An antibody Fv against a DUF1059 protein, edit by edit

This site on a DUF1059 domain-containing protein from Chloroflexota mixes positively charged arginines and lysines with nonpolar side chains, spread over helices, strands and loops. A binder has to cover the greasy patches while accommodating charges that are costly to take out of water. All structures and outcomes here are computed, so each change in binding is a prediction rather than a measurement.

The target sequence is: MLIRYSCKDMGLTCQFFVKGVTLEEVTKMAFDHVMEKHQDQFNNIQTEAEIERMQQALARSTRVVPG

The starting antibody Fv is: VH: EVQLVESGGGLVQPGGSLRLSCAASGFTLSNYKMNWVRQAPGKGLEWVGEIFDNDFFETTHYAESVKGRFTISRDDSKNSLYLQMNSLKTEDTAVYYCARDPRLYDLDTGEWINENPWGQGTTVTVSS VL: DIVMTQTPLSLSVTPGQPASISCKSSQSLVSYDGITYLNWVLQKPGQSPQRLIYEGSNRDSGVPDRFSGSGSGTDFTLKISRVEAEDVGVYYCMQDYDNWTFGQGTKLEIK

Computed backbone of the complex, before any changes:
Amino acid sequence: MLIRYSCKDMGLTCQFFVKGVTLEEVTKMAFDHVMEKHQDQFNNIQTEAEIERMQQALARSTRVVPG
Amino acid sequence: EVQLVESGGGLVQPGGSLRLSCAASGFTLSNYKMNWVRQAPGKGLEWVGEIFDNDFFETTHYAESVKGRFTISRDDSKNSLYLQMNSLKTEDTAVYYCARDPRLYDLDTGEWINENPWGQGTTVTVSS
Amino acid sequence: DIVMTQTPLSLSVTPGQPASISCKSSQSLVSYDGITYLNWVLQKPGQSPQRLIYEGSNRDSGVPDRFSGSGSGTDFTLKISRVEAEDVGVYYCMQDYDNWTFGQGTKLEIK
Repeated sequence: MLIRYSCKDMGLTCQFFVKGVTLEEVTKMAFDHVMEKHQDQFNNIQTEAEIERMQQALARSTRVVPG
Repeated sequence: EVQLVESGGGLVQPGGSLRLSCAASGFTLSNYKMNWVRQAPGKGLEWVGEIFDNDFFETTHYAESVKGRFTISRDDSKNSLYLQMNSLKTEDTAVYYCARDPRLYDLDTGEWINENPWGQGTTVTVSS
Repeated sequence: DIVMTQTPLSLSVTPGQPASISCKSSQSLVSYDGITYLNWVLQKPGQSPQRLIYEGSNRDSGVPDRFSGSGSGTDFTLKISRVEAEDVGVYYCMQDYDNWTFGQGTKLEIK
């Protein structure tokens, strides 16, 4: 049993996904991907509040999947 | 217990307007993508539109048959979803349901949830 | 839009006998991550729709094991191994790959 983030579940047209053992691990990898590859849709994420909102949205875009 | 209760349906003339409400209980509505679905008398189910659980990009999407006439919104303080219907046509006559898109991770409980609750529906009749 | 095509549109079954409903999508519902975005929804007479099957083959909580979903890519099947009186209603396949799109529905009746 693993946790999977997908850009599709986030509402992006990107086919990126990542699997991991913990939600924290997966959302960190998802955050790095989004900030690197989708900056044009997520401009000006700089404040602590904006980062937290992004991390919550990434967490909501995860599923439990077969390992 | 998760519940969705639609209200605001009624009889309206073509060209008129109506606002439907969907009151949520047992979960935080703004943490989930929400959908409106309708069913014309004797017909099948038809998706009307959705509202996303975040504001980082386009937050609403609509079926072509209603685009430009219908608007989905929510009020977090009332834990409620709305469907504003303008320029109504006779073909908009239907039972309207709100339905929760399955949220895979629930921030409130810290659990992965895969449930698809629907409301009981509210009837809209568009007739001269 | 992804078009969902159901067959048959009507089905009359003797209690205790099997039933099978077919659904075809106009494009693959399997994402690159391996998730199948195909659901089966039942609307019993006078009731709201309720999901029975998600991700092609997973039963929702409380759904009897006589219901099974199968299929791949664009071709999907819902089977009821032994139809009971409580199974009457209209069955819809529904994709949630891109927005929601429903099949036309299959009305199941007891004869």

Binder residues carry H: for the heavy chain or L: for the light chain, and target residues have no prefix. Numbering runs sequentially along each chain, without an antibody numbering scheme.

In the starting design, CDR-H2 meets the helical surface around Phe42 and Arg53, while CDR-H3 lies over Arg60 and the strand from Thr62 to Val64. The light chain reaches Arg4, Lys8, Phe17 and Arg63, among others.

Round 1 changes H:Phe56 to Ile in CDR-H2 and L:Asp33 to Trp in CDR-L1, and the pair is predicted to destabilize the complex. The phenylalanine rests against Phe42, Ile45, Arg53, Met54 and Ala57, whereas the smaller isoleucine reaches only Phe42 and Met54. The new tryptophan still touches Phe17 but gives up the aspartate's salt bridge to Arg4. Either loss could be responsible, and the starting design remains the running best.

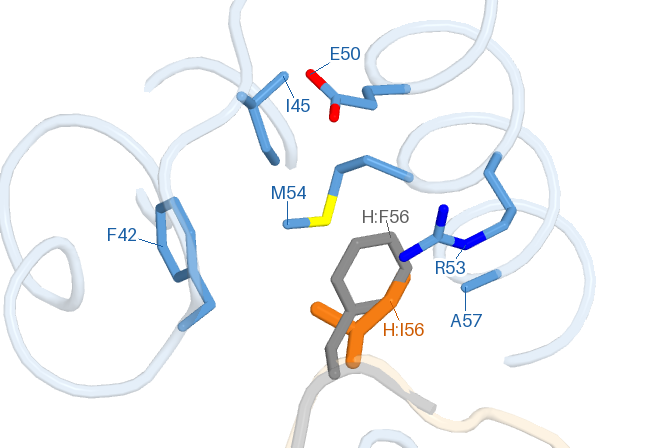
H:Phe56 to Ile is shown near Phe42, Ile45, Arg53 and Met54, with the old side chain in gray, the new one in orange and target residues in blue. Each close-up shows one of several predicted models, with close polar atoms joined by dashes; the discussion ignores those that don't recur across predictions.

Round 2 changes H:Arg103 to Trp in CDR-H3, which is expected to enhance affinity greatly. The arginine hydrogen-bonds to the backbone of Arg60, but also holds its positive charge close to that of Arg60. Tryptophan lies against Arg63 instead, while H:Leu104 shifts from Arg63 to Arg60 and H:Tyr105 gains a backbone hydrogen bond with Arg60. Relief of repulsion and the fit of a broad ring against an arginine probably both contribute. The edit is carried forward.

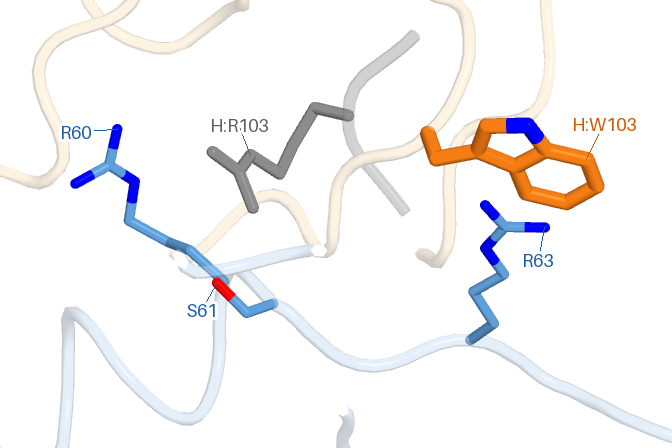
H:Arg103 to Trp is shown with Arg60, Ser61 and Arg63.

In round 3, H:Asp55 to Gly in CDR-H2 is predicted to improve binding. Glycine keeps a backbone hydrogen bond to Arg53 but loses the aspartate's packing and salt bridge there, so the local contacts do not explain the gain. An exposed salt bridge is often worth little, and glycine may let the loop bend more comfortably. This variant becomes the running best.

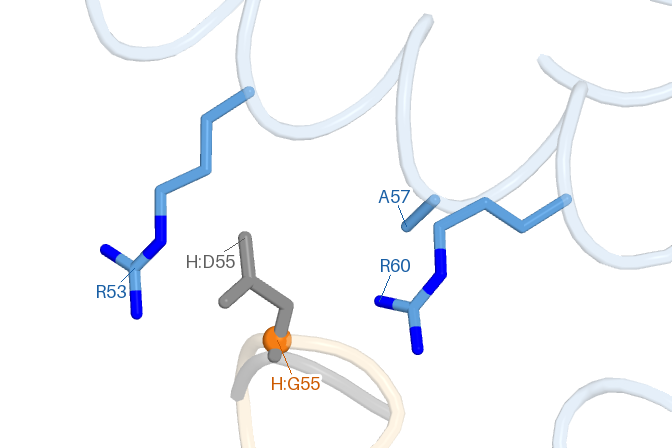
H:Asp55 to Gly is shown beside Arg53, Ala57 and Arg60.

Round 4 tries H:Phe56 to Leu, which scores about level with the running best. Leucine holds on to Arg53, Met54 and Ala57 but no longer reaches Phe42 or Ile45. Elsewhere, the backbones of H:Asn54 and H:Tyr105 pick up hydrogen bonds to Arg60, which may offset the lost packing. An aromatic ring seems dispensable here, but with no gain, phenylalanine stays.

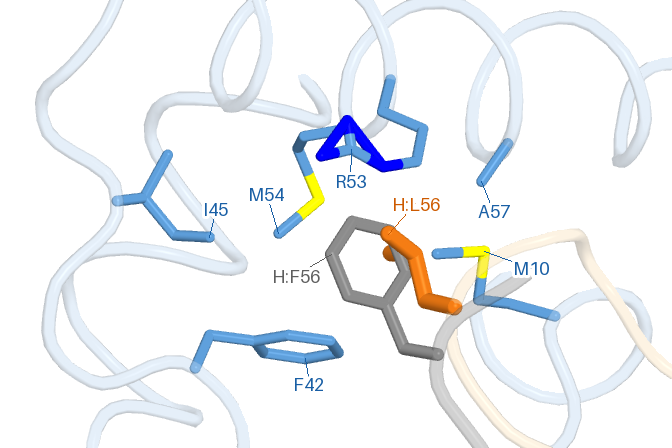
H:Phe56 to Leu is shown among Phe42, Ile45, Arg53, Met54 and Ala57.

Round 5, L:Tyr32 to Phe in CDR-L1, leaves predicted binding essentially unchanged. In the running best the tyrosine leans on Phe17, and phenylalanine does the same while adding a hydrogen bond from its backbone to Lys19. The hydroxyl therefore appears to contribute little. The edit is not kept.

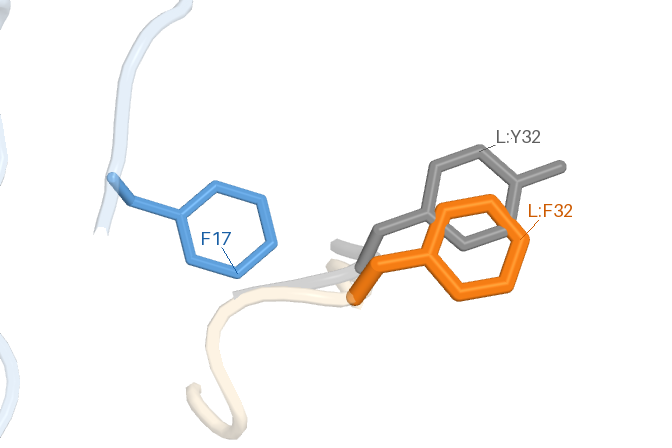
L:Tyr32 to Phe is shown next to Phe17.

Round 6 combines H:Ser30 to Gly with H:Asn31 to Leu in CDR-H1, and together they are predicted to stabilize the complex. The serine only grazes Arg60, and glycine makes no lasting contact. At H:31, a backbone hydrogen bond to Arg60 gives way to leucine packing against that residue, and H:Tyr105 regains its backbone bond with Arg60, lost in round 3. Leucine plausibly suits the hydrocarbon stretch of the arginine side chain, although neither edit is tested alone. Both join the running best.

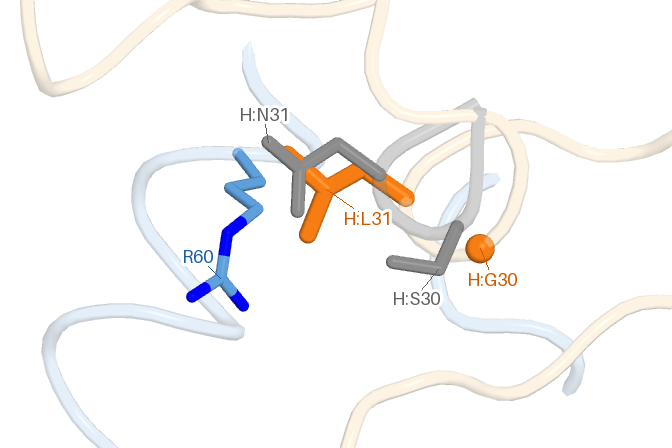
H:Ser30 to Gly and H:Asn31 to Leu are shown with Arg60.

Round 7 pairs H:Phe52 to Asn in CDR-H2 with H:Tyr105 to Glu in CDR-H3, and the result scores far below the running best. Beforehand, the phenylalanine covers Met10, and the tyrosine lies across Leu23, Ala59 and Arg60. The variant cannot be placed reliably on the target, so its contacts are unknown. Putting polar groups where rings cover largely nonpolar surface is a likely cause, though this round cannot divide the blame. Neither edit is retained.

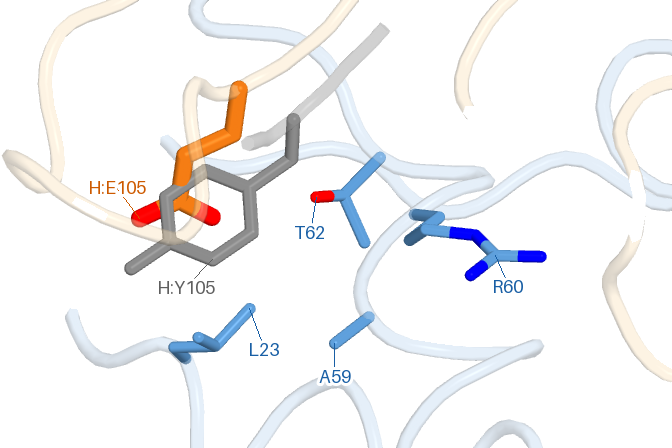
H:Tyr105 to Glu is shown with Leu23, Ala59, Arg60 and Thr62.

In round 8, L:Tyr97 to Met in CDR-L3 is expected to leave affinity about where it was. Tyrosine lies along Lys8 and hydrogen-bonds to Gln15, while methionine merely brushes Lys8. Losing these contacts at no clear cost suggests that they bear little of the load. The running best is unchanged.

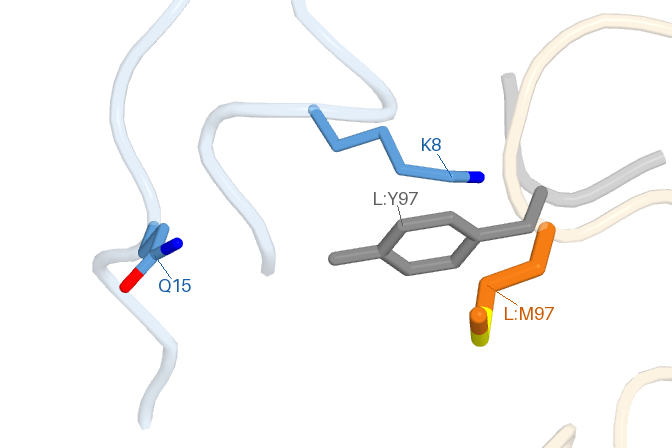
L:Tyr97 to Met is shown beside Lys8 and Gln15.

Round 9 changes H:Asn54 to Leu in CDR-H2 and is predicted to impair binding severely. Asparagine both touches Met10 and hydrogen-bonds to its backbone. Leucine is similar in size and keeps the touch, but its side chain cannot form the bond, which may leave a polar backbone group covered and without a partner. A new hydrogen bond from L:Tyr37 to Asp9 does not make up the difference, and asparagine stays.

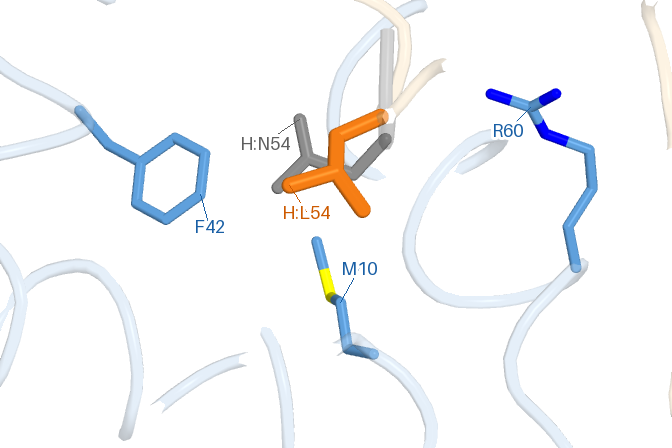
H:Asn54 to Leu is shown with Met10, Phe42 and Arg60.

Round 10 brings H:Asn54 to Ile together with H:Phe56 to Met, a combination expected to reduce affinity sharply. Isoleucine touches Met10, Gly11, Leu12 and Phe42 but lacks the hydrogen bond to the Met10 backbone. Methionine keeps only Ile45 of the phenylalanine's partners and adds Glu50. The binder also shifts on the target, with H:Phe52 leaving Met10 and the positive charge of H:Lys33 approaching Arg60. With so much moving, the cost cannot be assigned to one edit, and both are dropped.

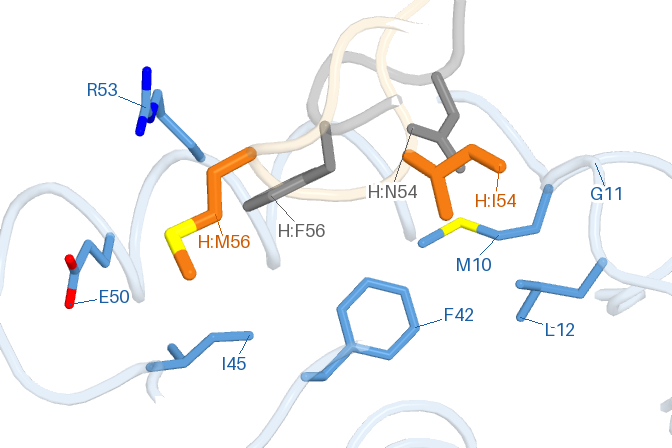
H:Asn54 to Ile and H:Phe56 to Met are shown near Met10, Leu12, Phe42, Ile45 and Glu50.

In round 11, H:Trp103 to Leu is predicted to destabilize the complex greatly. Leucine still contacts Arg63, but H:Leu31 loses its packing on Arg60, H:Tyr105 its backbone bond there, and H:Phe52 its contact with Met10. Since leucine is also uncharged, the advantage of tryptophan seems to go beyond removing a positive charge. Its large flat ring may cover Arg63 better and brace the neighboring loops. Tryptophan is retained.

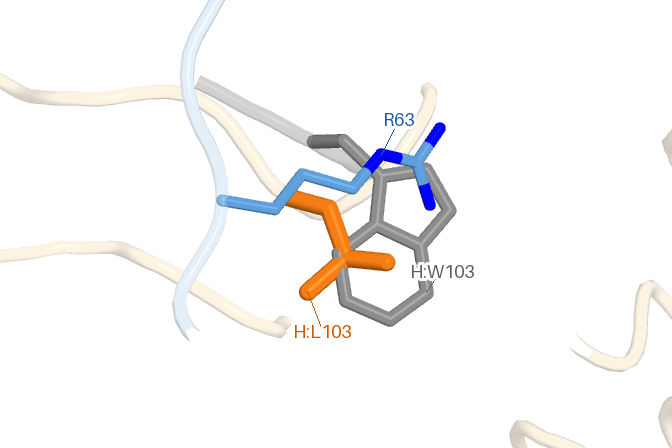
H:Trp103 to Leu is shown against Arg63.

Round 12 changes L:Asp33 to Glu and L:Tyr97 to Asp, and the variant scores on a par with the running best. Glutamate preserves the salt bridge to Arg4 and the packing against Arg4 and Phe17, and its backbone adds a hydrogen bond to Lys19. Aspartate at L:97 trades the tyrosine's contacts for a salt bridge and a backbone hydrogen bond to Lys8. The new charge pair may only repay the cost of shedding water. Neither edit is carried forward.

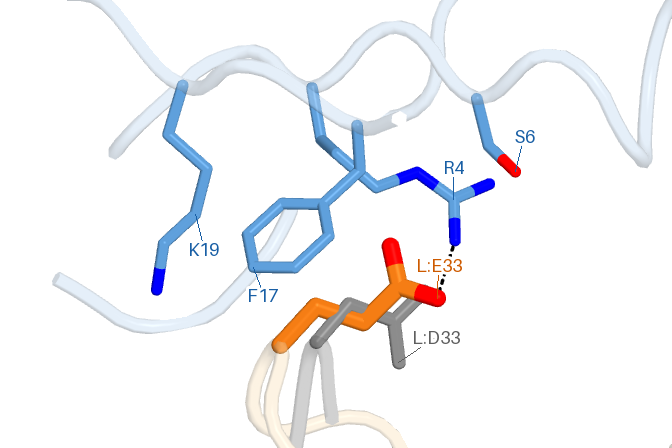
L:Asp33 to Glu is shown with Arg4, Ser6, Phe17 and Lys19.

Round 13 makes the edit H:Asn54 to Ile alone, and it scores far below the running best. Isoleucine touches Met10 and Phe42, but the hydrogen bond to the Met10 backbone is again missing, and L:Ile35 comes away from Arg63 and Val65. This edit is thus enough for a large predicted loss without the methionine of round 10. The agreement between leucine and isoleucine points to the amide as the important feature, and asparagine remains.

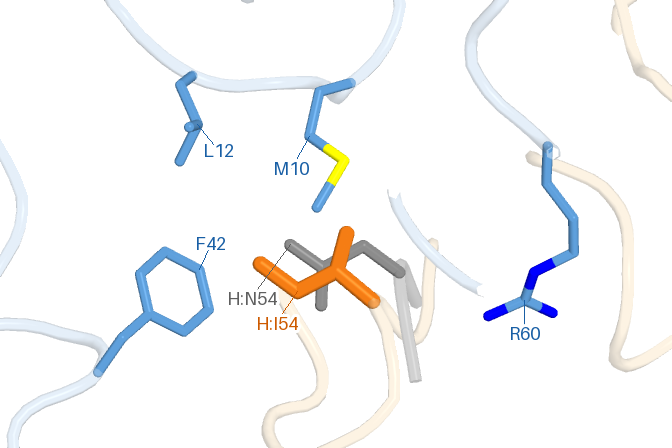
H:Asn54 to Ile is shown near Met10, Leu12, Phe42 and Arg60.

In round 14, H:Trp112 to Tyr in CDR-H3 is expected to reduce affinity. Tryptophan sits against Ile3, Arg63 and Val64 and hydrogen-bonds to both the backbone and the side chain of Thr62. Tyrosine contacts Thr62, Arg63 and Val64 and keeps the side-chain bond, but loses Ile3 and the backbone bond. The smaller ring appears to be only a partial substitute, and the edit is set aside.

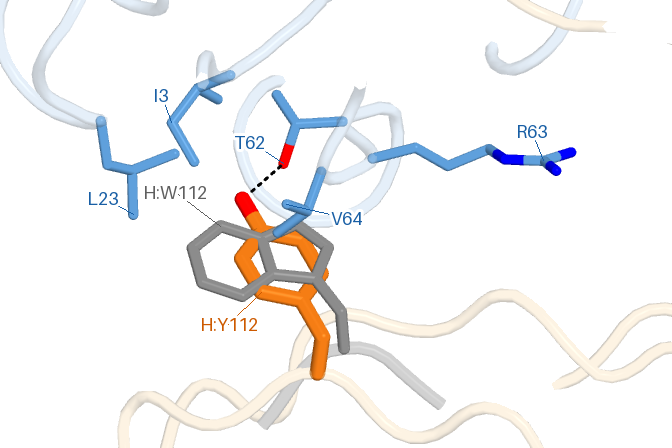
H:Trp112 to Tyr is shown among Ile3, Leu23, Thr62, Arg63 and Val64.

Round 15 tests H:Tyr105 to Glu by itself, which is predicted to impair binding heavily. Tyrosine covers Leu23, Ala59 and Arg60 and shares a backbone hydrogen bond with Arg60, whereas the glutamate variant has no dependable bound arrangement. An acid might seem a natural partner for Arg60, but it probably suits the nonpolar Leu23 and Ala59 poorly. This edit could account for round 7 on its own, leaving the effect of H:Phe52 to Asn unresolved. Tyrosine stays.

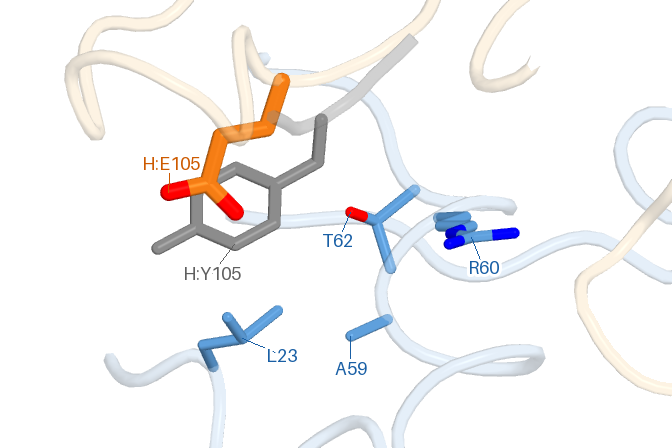
H:Tyr105 to Glu is shown beside Leu23, Ala59, Arg60 and Thr62.

The best design overall is the one from round 6, carrying H:Ser30 to Gly, H:Asn31 to Leu, H:Asp55 to Gly and H:Arg103 to Trp. It scores far above the starting design, and its interface is predicted with confidence.

Its sequence is: VH: EVQLVESGGGLVQPGGSLRLSCAASGFTLGLYKMNWVRQAPGKGLEWVGEIFDNGFFETTHYAESVKGRFTISRDDSKNSLYLQMNSLKTEDTAVYYCARDPWLYDLDTGEWINENPWGQGTTVTVSS VL: DIVMTQTPLSLSVTPGQPASISCKSSQSLVSYDGITYLNWVLQKPGQSPQRLIYEGSNRDSGVPDRFSGSGSGTDFTLKISRVEAEDVGVYYCMQDYDNWTFGQGTKLEIK

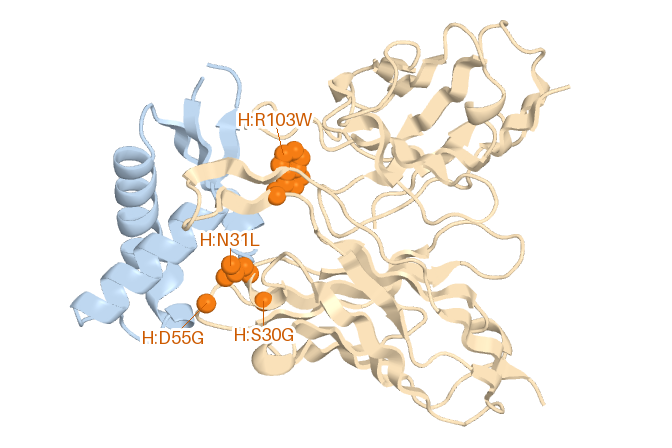
The whole final complex is shown with the target in pale blue, the binder in pale orange and the side chains that differ from the start as orange spheres.

Against this target, the predictions favor large aromatic side chains in CDR-H3: tryptophan at H:103 against Arg63, tyrosine at H:105 over Leu23, Ala59 and Arg60, and tryptophan at H:112 reaching Ile3 and Thr62. In CDR-H2 they favor asparagine at H:54 to bond with the Met10 backbone, glycine over aspartate at H:55, and phenylalanine or leucine at H:56. Glycine at H:30 and leucine at H:31 are favored as a pair. The light chain looks more tolerant at L:32 and L:97, and either acid at L:33 keeps the salt bridge to Arg4. The predictions argue against a positive charge beside Arg60, smaller side chains in place of either interface tryptophan, a branched hydrophobic residue at H:54, and glutamate at H:105, even with an arginine close by.